The surface covered by the binder combined a loop bearing neighbouring aromatic side chains, several histidines presented by strands, and scattered acidic groups. It belonged to a CENP-V/GFA domain-containing protein from Alphaproteobacteria, and the binder was a nanobody that reached it through all three complementarity-determining regions (CDRs). All structures and binding effects described here were computed, and none was measured.

The target sequence was: MPIFHAKCPCGALSLEVDGDPLHNHSCTCTRCQRASGSALSHNVWFREGDVRIVSGDYSTWFPQGESTPEVMKAFCRICGGGGFSKSGDYFPGSVVIAGGTFADPAFPAPDHVHWWNNRPHWIGLAEAIERHGEG

The starting nanobody sequence was: EVQLVESGGGLVQPGGSLRLSCAASGFTFRYFIMSWVRQAPGKGLEWIGRINPWGYTKYNPSLKSLVTISRDNSKNTLYLQMNSLRAEDTATYYCARHEHPGFRMKYWGQGTTVTVSS

Folding the sequences together gives this model.
């Protein structure tokens, strides 16, 4: 099985994943745009047991509200980047890592994108990625 | 367009069992969380439970011992198994698709009616 390595921008928080993604998708809803600071999020789901913190400390934030699956977000204590999220009852026993933190051109592509109708007007994706306009 | 069609309702005796189905079309079923919700005559909506794309279920605690939710992603079908039925389980039963992300239920079927008669 492949081993994936994710890091925050400063390198202090480092994760290792020994296992394939459970789910790999993107979202262009306005919440995901704000949360990522990007035209889309890239949400990669793993079994919690497959993910190991190799080094570094993280801070936590506990999001509120019904429109997000996140119940806890962990991010680098020094630079604020990288890390992982947990979804609680949405998908118990899983964690989410932003695909960009792997910084690997060969990292597996998302197979679908949610909320394609809310995308910035200039963005496109590879044809193989299934689009959901709403939802 | 998103379509959800419930079936399998009917008359059942107390203590009996019933399996409801929900046929989904117009979207990629395997990517979405699905729920069952019911409404007894003259009452409000009562959430029964949900199932995520990978089969993990969460149930209303008051109904947990009575129901099992499952899905067959290859058939685009959601199921509700109900056991040890009582008169208070008489209701219209709806399936619903959640919006991604989160737990908001936006798309609903028209429902199937279950009557438990003693």
């Amino acid at each position: 099985m492949p081993i994936f390595h994710a890091k925050c921008p400063c390198g202090a928080l480092s994760l290792e994943v020994d296992g394939d993604p459970l789910h790999n998708h993107s979202c262009t809803c306005t919440r995901c745009q704000r949360a990522s600071g990007s035209a889309l999020s890239h949400n990669v789901w793993f079994r919690e047991g497959d993910v190991r913190i190799v080094s570094g400390d993280y801070s936590t934030w506990f999001p509120q509200g019904e429109s997000t699956p996140e119940v806890m977000k962990a991010f680098c204590r020094i630079c604020g980047g990288g890390g992982f999220s947990k979804s609680g009852d949405y998908f118990p026993g899983s964690v989410v890592i932003a695909g960009g933190t792997f910084a690997d051109p060969a990292f597996p592509a998302p197979d679908h994108v949610h909320w394609w109708n809310n995308r910035p007007h200039w963005i496109g994706l590879a044809e193989a990625i299934e689009r959901h306009g709403e939802g | 367009e998103v379509q959800l069609v419930e079936s399998g309702g009917g008359l059942v005796q107390p203590g009996g069992s019933l399996r409801l189905s929900c046929a989904a079309s117009g979207f990629t079923f395997r990517y979405f969380i699905m729920s069952w919700v019911r409404q007894a005559p003259g009452k409000g909506l009562e959430w029964i439970g949900r199932i995520n794309p990978w089969g993990y279920t969460k149930y209303n605690p008051s109904l947990k011992s009575l129901v099992t939710i499952s899905r067959d992603n290859s058939k685009n079908t959601l199921y509700l198994q109900m056991n040890s039925l009582r008169a208070e389980d008489t209701a219209t039963y709806y399936c619903a698709r959640h919006e991604h992300p989160g737990f908001r239920m936006k798309y609903w079927g028209q429902g199937t009616t279950v009557t438990v008669s003693s």

Residues were numbered sequentially along each chain, not by an antibody scheme. Each candidate was built from and compared with the template, the best design up to that point.

The first candidate changed glycine 102 to tyrosine in CDR3, where the glycine had only grazed target residues Glu66 to Pro69 and Tyr90. Predicted affinity increased greatly, and the candidate became the template. Tyr102 rested against target Arg31 and Thr68, while binder Ile33 and Arg50 gained contacts with target Phe91 and Tyr90, respectively. The ring probably filled space that glycine had left empty.

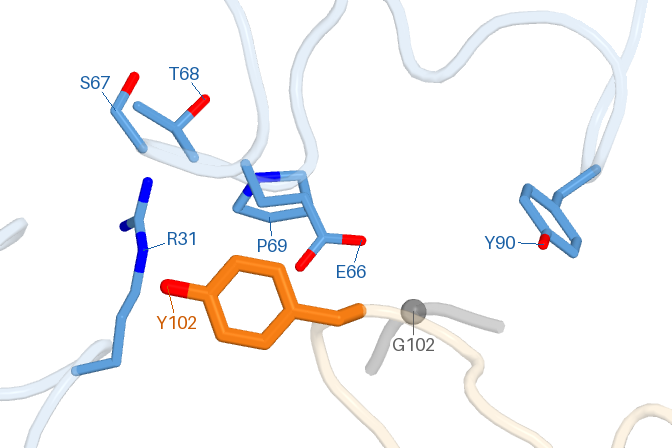
Glycine 102 to tyrosine, with the old residue gray, the new one orange, and target Arg31, Glu66 to Pro69 and Tyr90 blue. Each close-up shows one of several predicted models, with close polar atoms joined by dashes; some don't hold up in repeat predictions, and the text doesn't count them.

Isoleucine 33 to phenylalanine, in CDR1, was then combined with tyrosine 102 to arginine. The isoleucine had touched target Tyr90 and Phe91, and the tyrosine target Arg31 and Thr68. A large predicted loss followed, and no reliable complex was obtained. Crowding by phenylalanine or repulsion between the new arginine and target Arg31 could have been responsible.

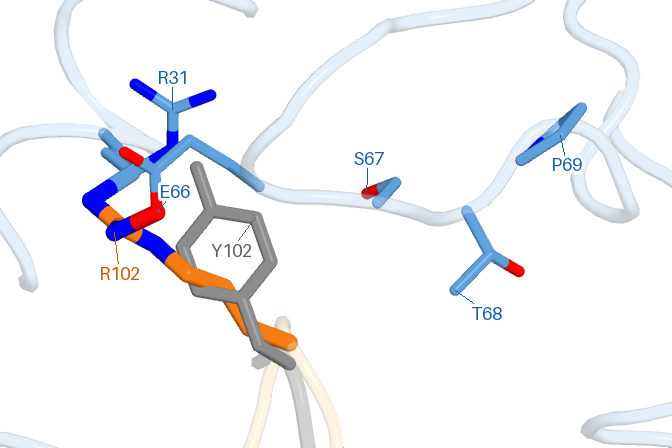
Tyrosine 102 to arginine, near target Arg31 and Glu66 to Pro69.

The next candidate changed tyrosine 31 to glutamine and arginine 97 to tyrosine. Tyr31, in CDR1, had lain against target Asp111, His112 and His132 and hydrogen-bonded to Glu130; Arg97, in CDR3, had bonded to the backbone of target Glu134. The pair was predicted to be strongly deleterious. The binder could not be placed with confidence, perhaps because it lacked a broad aromatic contact or support at the base of CDR3.

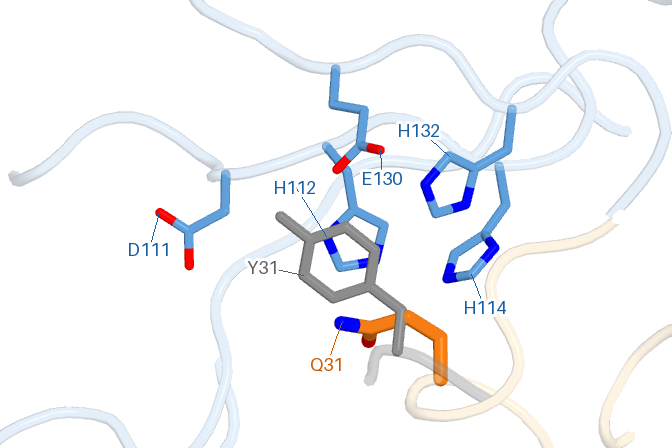
Tyrosine 31 to glutamine, among target His112, His114, Glu130 and His132.

Tyrosine 102 to serine altered only the side chain lying against target Arg31 and Thr68. Predicted affinity decreased sharply. Serine merely brushed target Ser67 to Pro69, and the packing gained by binder Ile33 and Arg50 disappeared. A small side chain bearing a hydroxyl apparently could not stand in for the ring.

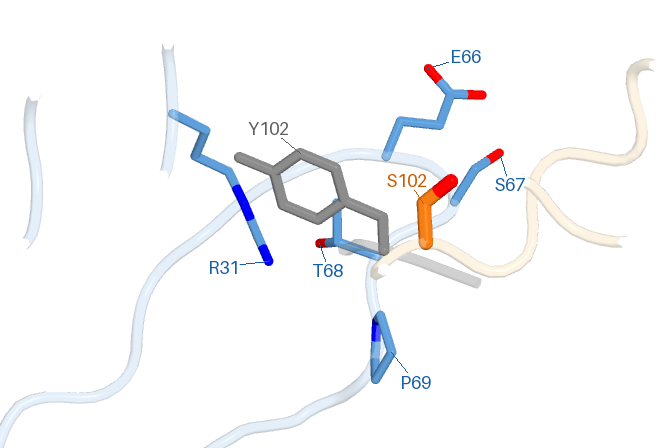
Tyrosine 102 to serine, beside target Arg31 and Glu66 to Pro69.

Threonine 28 to histidine, in CDR1, was paired with tyrosine 107 to phenylalanine, in CDR3. The threonine had hydrogen-bonded to target Glu130 and, through its backbone, His132, while the tyrosine had bonded to target Glu134. The result was a predicted gain, and both replacements entered the template. His28 leaned on target His132, whereas Phe107 had no persistent partner. Elsewhere, binder Tyr31 reached target His114, and binder Glu99 formed a salt bridge with target Arg31. Packing between the histidines may have helped, although neither replacement was tested alone.

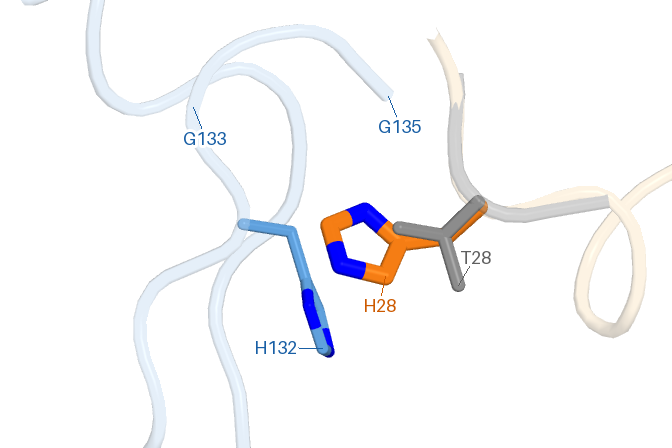
Threonine 28 to histidine, near target His132, Gly133 and Gly135, with the earlier binder superimposed on the new pose.

Histidine 28 to asparagine and proline 101 to alanine came next. The histidine had contacted target His132, and the CDR3 proline target Arg31 and Cys32, both in a helix. This combination was predicted to be deleterious. Asn28 kept the His132 contact and bonded to target Glu130, but Ala101 touched only Arg31, and binder His100 and Arg104 lost hydrogen bonds. A less rigid CDR3 was one plausible cause.

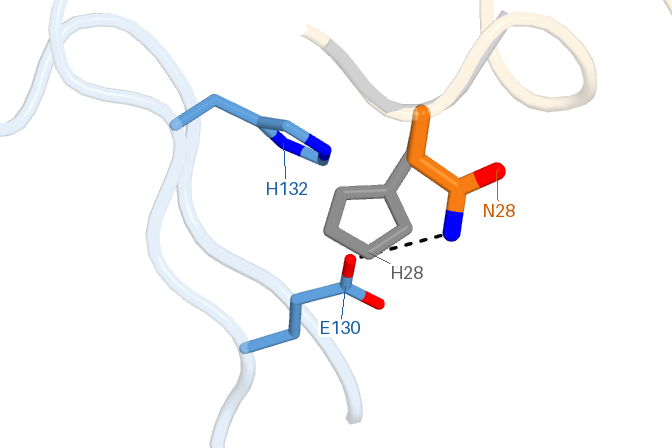
Histidine 28 to asparagine, beside target Glu130 and His132, with the earlier binder overlaid on the new pose.

Phenylalanine 103 to tyrosine added a hydroxyl to a CDR3 ring nestled among target Val71, Tyr90 and Phe91. Predicted affinity decreased. Tyr103 retained both aromatic neighbours but lost Val71, and the binder shifted, breaking the salt bridge from its Arg50 to target Glu70. This largely nonpolar site probably accommodated the hydroxyl poorly.

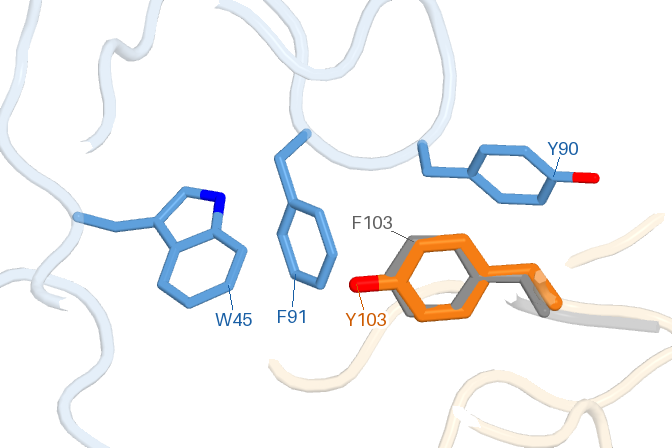
Phenylalanine 103 to tyrosine, near target Trp45, Tyr90 and Phe91, with the earlier binder overlaid on the new pose.

Isoleucine 33 to valine accompanied tyrosine 56 to arginine. Ile33 had rested on target Tyr90 and Phe91, and Tyr56, in CDR2, on target Asp89 and Pro92. Together they were predicted to be neutral, and the template was retained. Valine preserved both aromatic contacts, while arginine scarcely reached Pro92. Unless opposing effects cancelled, a smaller branched residue sufficed at position 33 and the ring at 56 was dispensable.

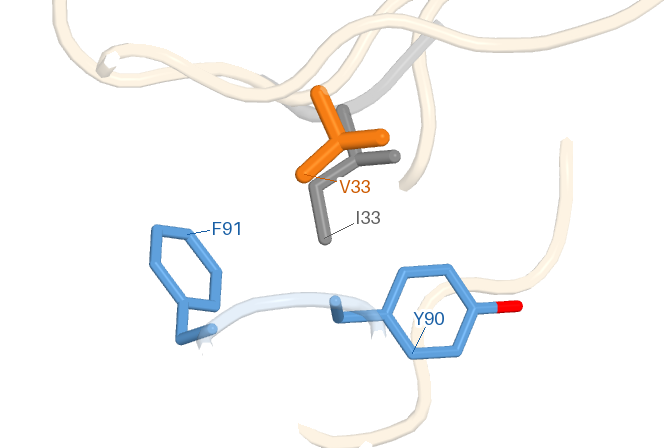
Isoleucine 33 to valine, with target Tyr90 and Phe91.

Another candidate changed histidine 28 to threonine and lysine 58 to tyrosine. His28 had touched target His132, and Lys58, in CDR2, had formed salt bridges with target Glu70 and Asp89. The predicted loss was large, with no dependable binding geometry. Because earlier templates had accommodated Thr28, removal of the positive charge between two carboxylates seemed the likelier main cause.

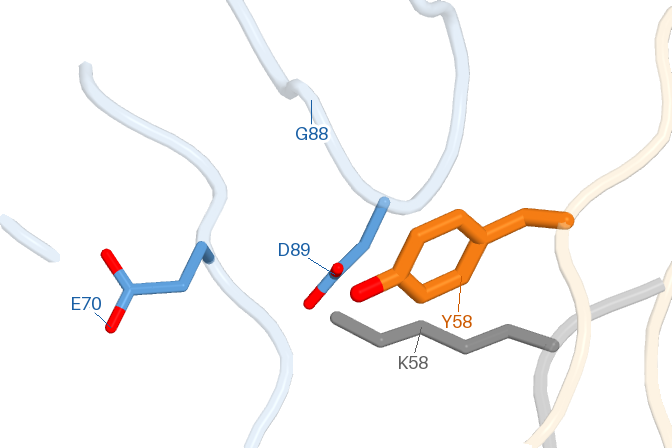
Lysine 58 to tyrosine, near target Glu70, Gly88 and Asp89.

Tryptophan 54 to phenylalanine was tested with glutamate 99 to glycine. The CDR2 tryptophan had contacted target His23 and Phe91, hydrogen-bonding to the former, and the CDR3 glutamate had paired with target Arg31. Predicted affinity decreased. Phe54 kept the packing without the hydrogen bond, and Gly99 made no lasting contact. Either missing polar interaction, or the flexibility of glycine, might have accounted for the difference.

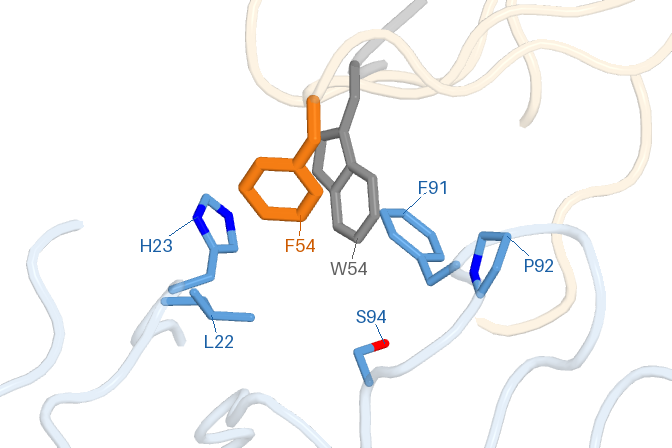
Tryptophan 54 to phenylalanine, among target Leu22, His23, Phe91 and Pro92.

Isoleucine 33 to leucine and lysine 58 to leucine altered, respectively, the neighbour of target Tyr90 and Phe91 and the partner of target Glu70 and Asp89. They were predicted to be strongly deleterious. In a displaced pose, Leu33 touched only Tyr90 and Leu58 hardly reached Asp89. Both the altered branching and the missing charge may have contributed.

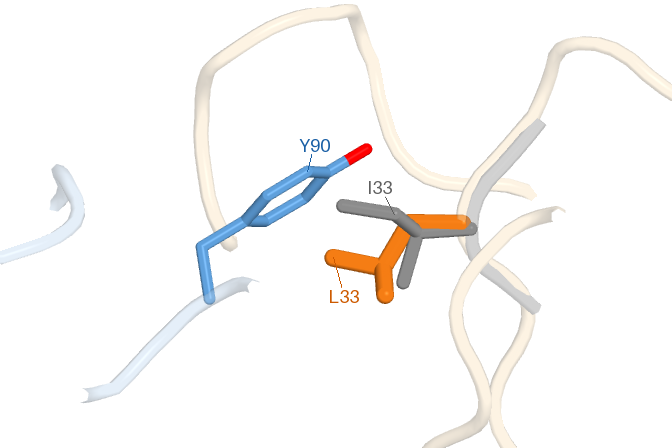
Isoleucine 33 to leucine, beside target Tyr90, with the earlier binder overlaid on the new pose.

Within CDR2, proline 53 to glycine was joined by tyrosine 56 to asparagine. The proline had sat against target Phe91, and the tyrosine against target Asp89 and Pro92. Predicted affinity decreased steeply, and the binder's placement became uncertain. Since arginine had seemed acceptable at 56, suspicion fell on a loop loosened by glycine, although asparagine could not be cleared.

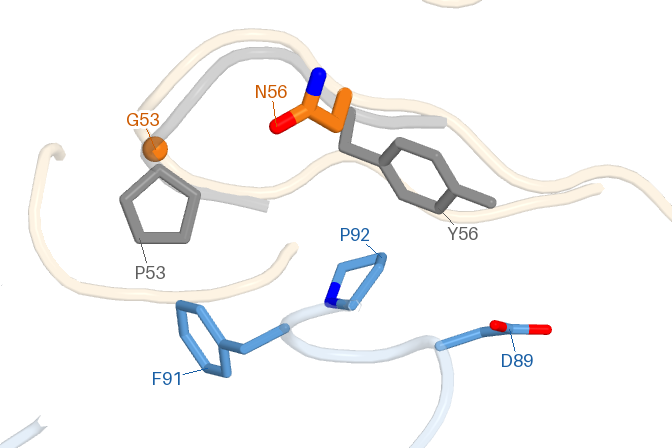
Tyrosine 56 to asparagine and proline 53 to glycine, near target Asp89, Phe91 and Pro92, with the variant superimposed on the earlier pose.

Tyrosine 102 to leucine was combined with arginine 104 to lysine. In this template, Tyr102 lay against target Trp61 and Pro63 with its backbone bonded to Gln64, and Arg104 bonded to the backbone of target Pro63. A predicted loss resulted. Leu102 kept the backbone bond and touched target Arg31, Pro63 and Val71, but Lys104 sat near the like charge of Arg31, whose salt bridge with binder Glu99 vanished. Repulsion and lost aromatic packing were both credible explanations.

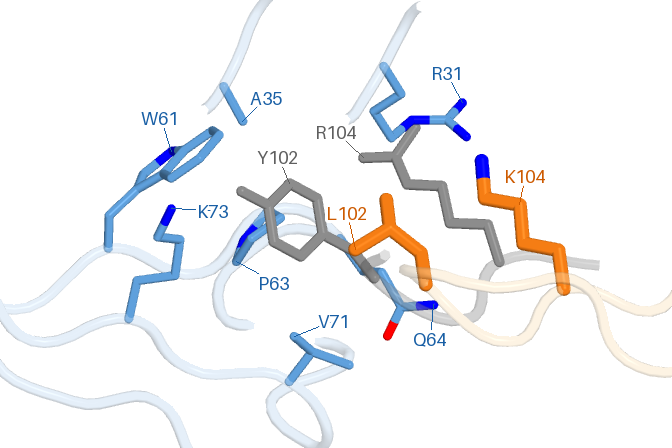
Tyrosine 102 to leucine and arginine 104 to lysine, among target Arg31, Trp61, Pro63, Gln64 and Val71.

Tyrosine 56 to valine and proline 101 to glycine replaced one residue touching target Asp89 and Pro92 and another touching target Arg31 and Cys32. The candidate was predicted to be highly deleterious and yielded no trustworthy pose. As with alanine at 101, the outcome suggested that proline helped shape CDR3, but a second replacement again confounded the comparison.

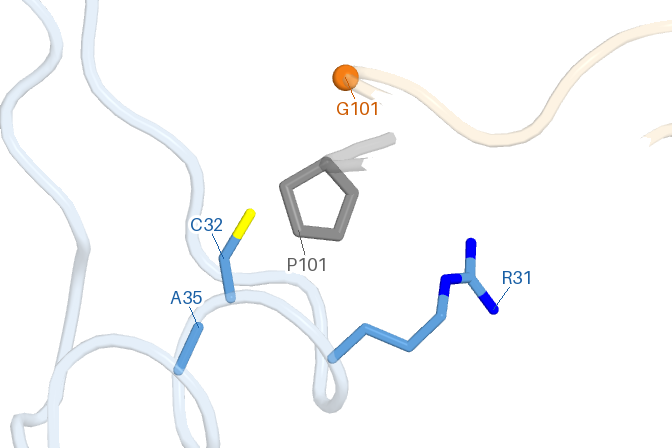
Proline 101 to glycine, near target Arg31, Cys32 and Ala35, with the variant overlaid on the earlier pose.

Histidine 28 to threonine was next paired with tryptophan 54 to isoleucine. The histidine had met target His132, and the tryptophan target His23 and Phe91. There was a large predicted loss. The binder moved, with Thr28 bonding to target Glu130 and Ile54 touching target Leu22, His23 and Trp45 but not Phe91. Like phenylalanine, isoleucine could not supply the indole hydrogen bond, which may have contributed.

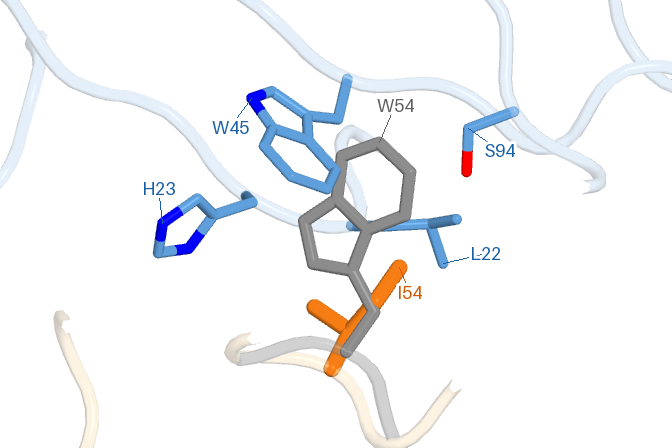
Tryptophan 54 to isoleucine, near target Leu22, His23 and Trp45, with the earlier binder overlaid on the new pose.

Isoleucine 33 to methionine was a single replacement at the contact with target Tyr90 and Phe91. Predicted affinity decreased greatly. Methionine retained only Tyr90, the pose changed, and binder Arg50 lost target Glu70 and Tyr90. Together with the valine, leucine and phenylalanine candidates, this suggested a need for a compact side chain branched at the beta carbon.

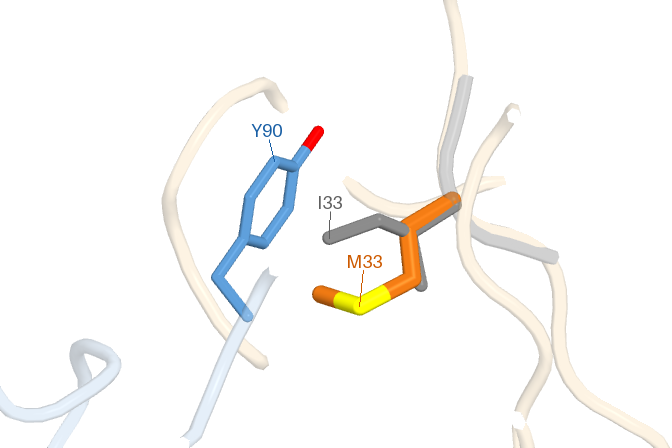
Isoleucine 33 to methionine, beside target Tyr90, with the earlier binder overlaid on the new pose.

Asparagine 52 to glutamine lengthened a CDR2 side chain that had hydrogen-bonded to the backbone of target Tyr90 and touched Phe91. It was predicted to be strongly deleterious, and no convincing complex emerged. One extra methylene probably carried the amide out of hydrogen-bonding position.

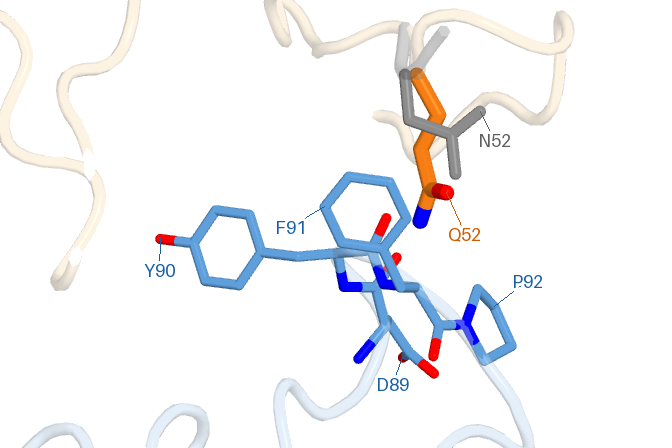
Asparagine 52 to glutamine, near target Asp89 to Pro92, with the variant overlaid on the earlier pose.

Tyrosine 31 to alanine was tested with tyrosine 102 to methionine. The first ring had covered target His112, His114 and His132, and the second target Trp61 and Pro63. The predicted loss was large. In the repositioned binder, Ala31 reached only target His112, and Met102 lay against target Arg31 and Ser67. Reduced aromatic surface was the likely cause, though it could not be apportioned between the sites.

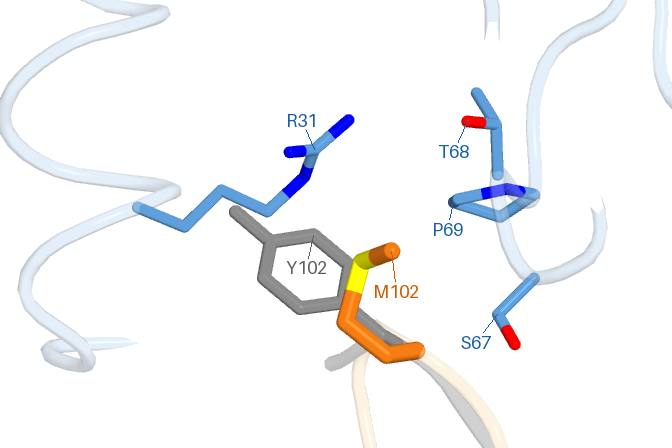
Tyrosine 102 to methionine, near target Arg31 and Ser67 to Pro69, with the earlier binder overlaid on the new pose.

The best design overall was the fifth candidate, carrying glycine 102 to tyrosine, threonine 28 to histidine and tyrosine 107 to phenylalanine. It showed a large predicted gain over the start, with an interface modelled at moderate confidence.

Its sequence was: EVQLVESGGGLVQPGGSLRLSCAASGFHFRYFIMSWVRQAPGKGLEWIGRINPWGYTKYNPSLKSLVTISRDNSKNTLYLQMNSLRAEDTATYYCARHEHPYFRMKFWGQGTTVTVSS

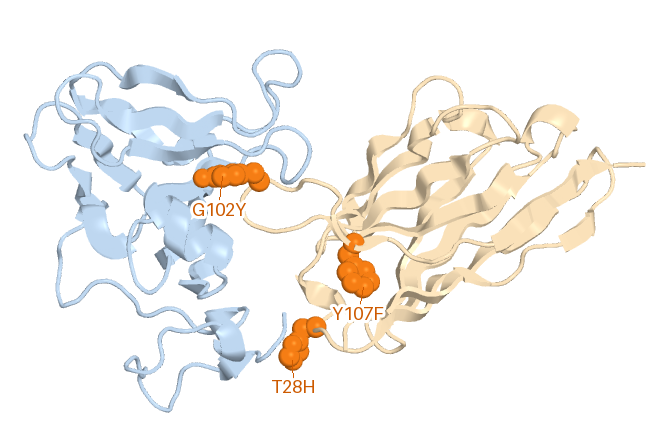
The final complex, with the target pale blue, the binder pale orange and side chains differing from the start as orange spheres.

Taken together, the predictions favored a binder fitted closely around target Tyr90 and Phe91, using isoleucine or perhaps valine at 33, the short amide of Asn52, and the nonpolar ring of Phe103. They also favored a large aromatic side chain at 102, where tyrosine gave the clearest gain. Evidence from paired replacements more tentatively supported binder Tyr31 and His28 against the target histidines, Trp54 at target His23, Lys58 between target Glu70 and Asp89, Glu99 opposite target Arg31, and prolines at 53 and 101. Binder position 56 appeared to tolerate at least arginine. The changes to avoid, on these predictions, were shrinking residue 102, lengthening 52, abandoning beta branching at 33 or adding a hydroxyl at 103, and probably also removing the complementary charges or replacing the loop prolines.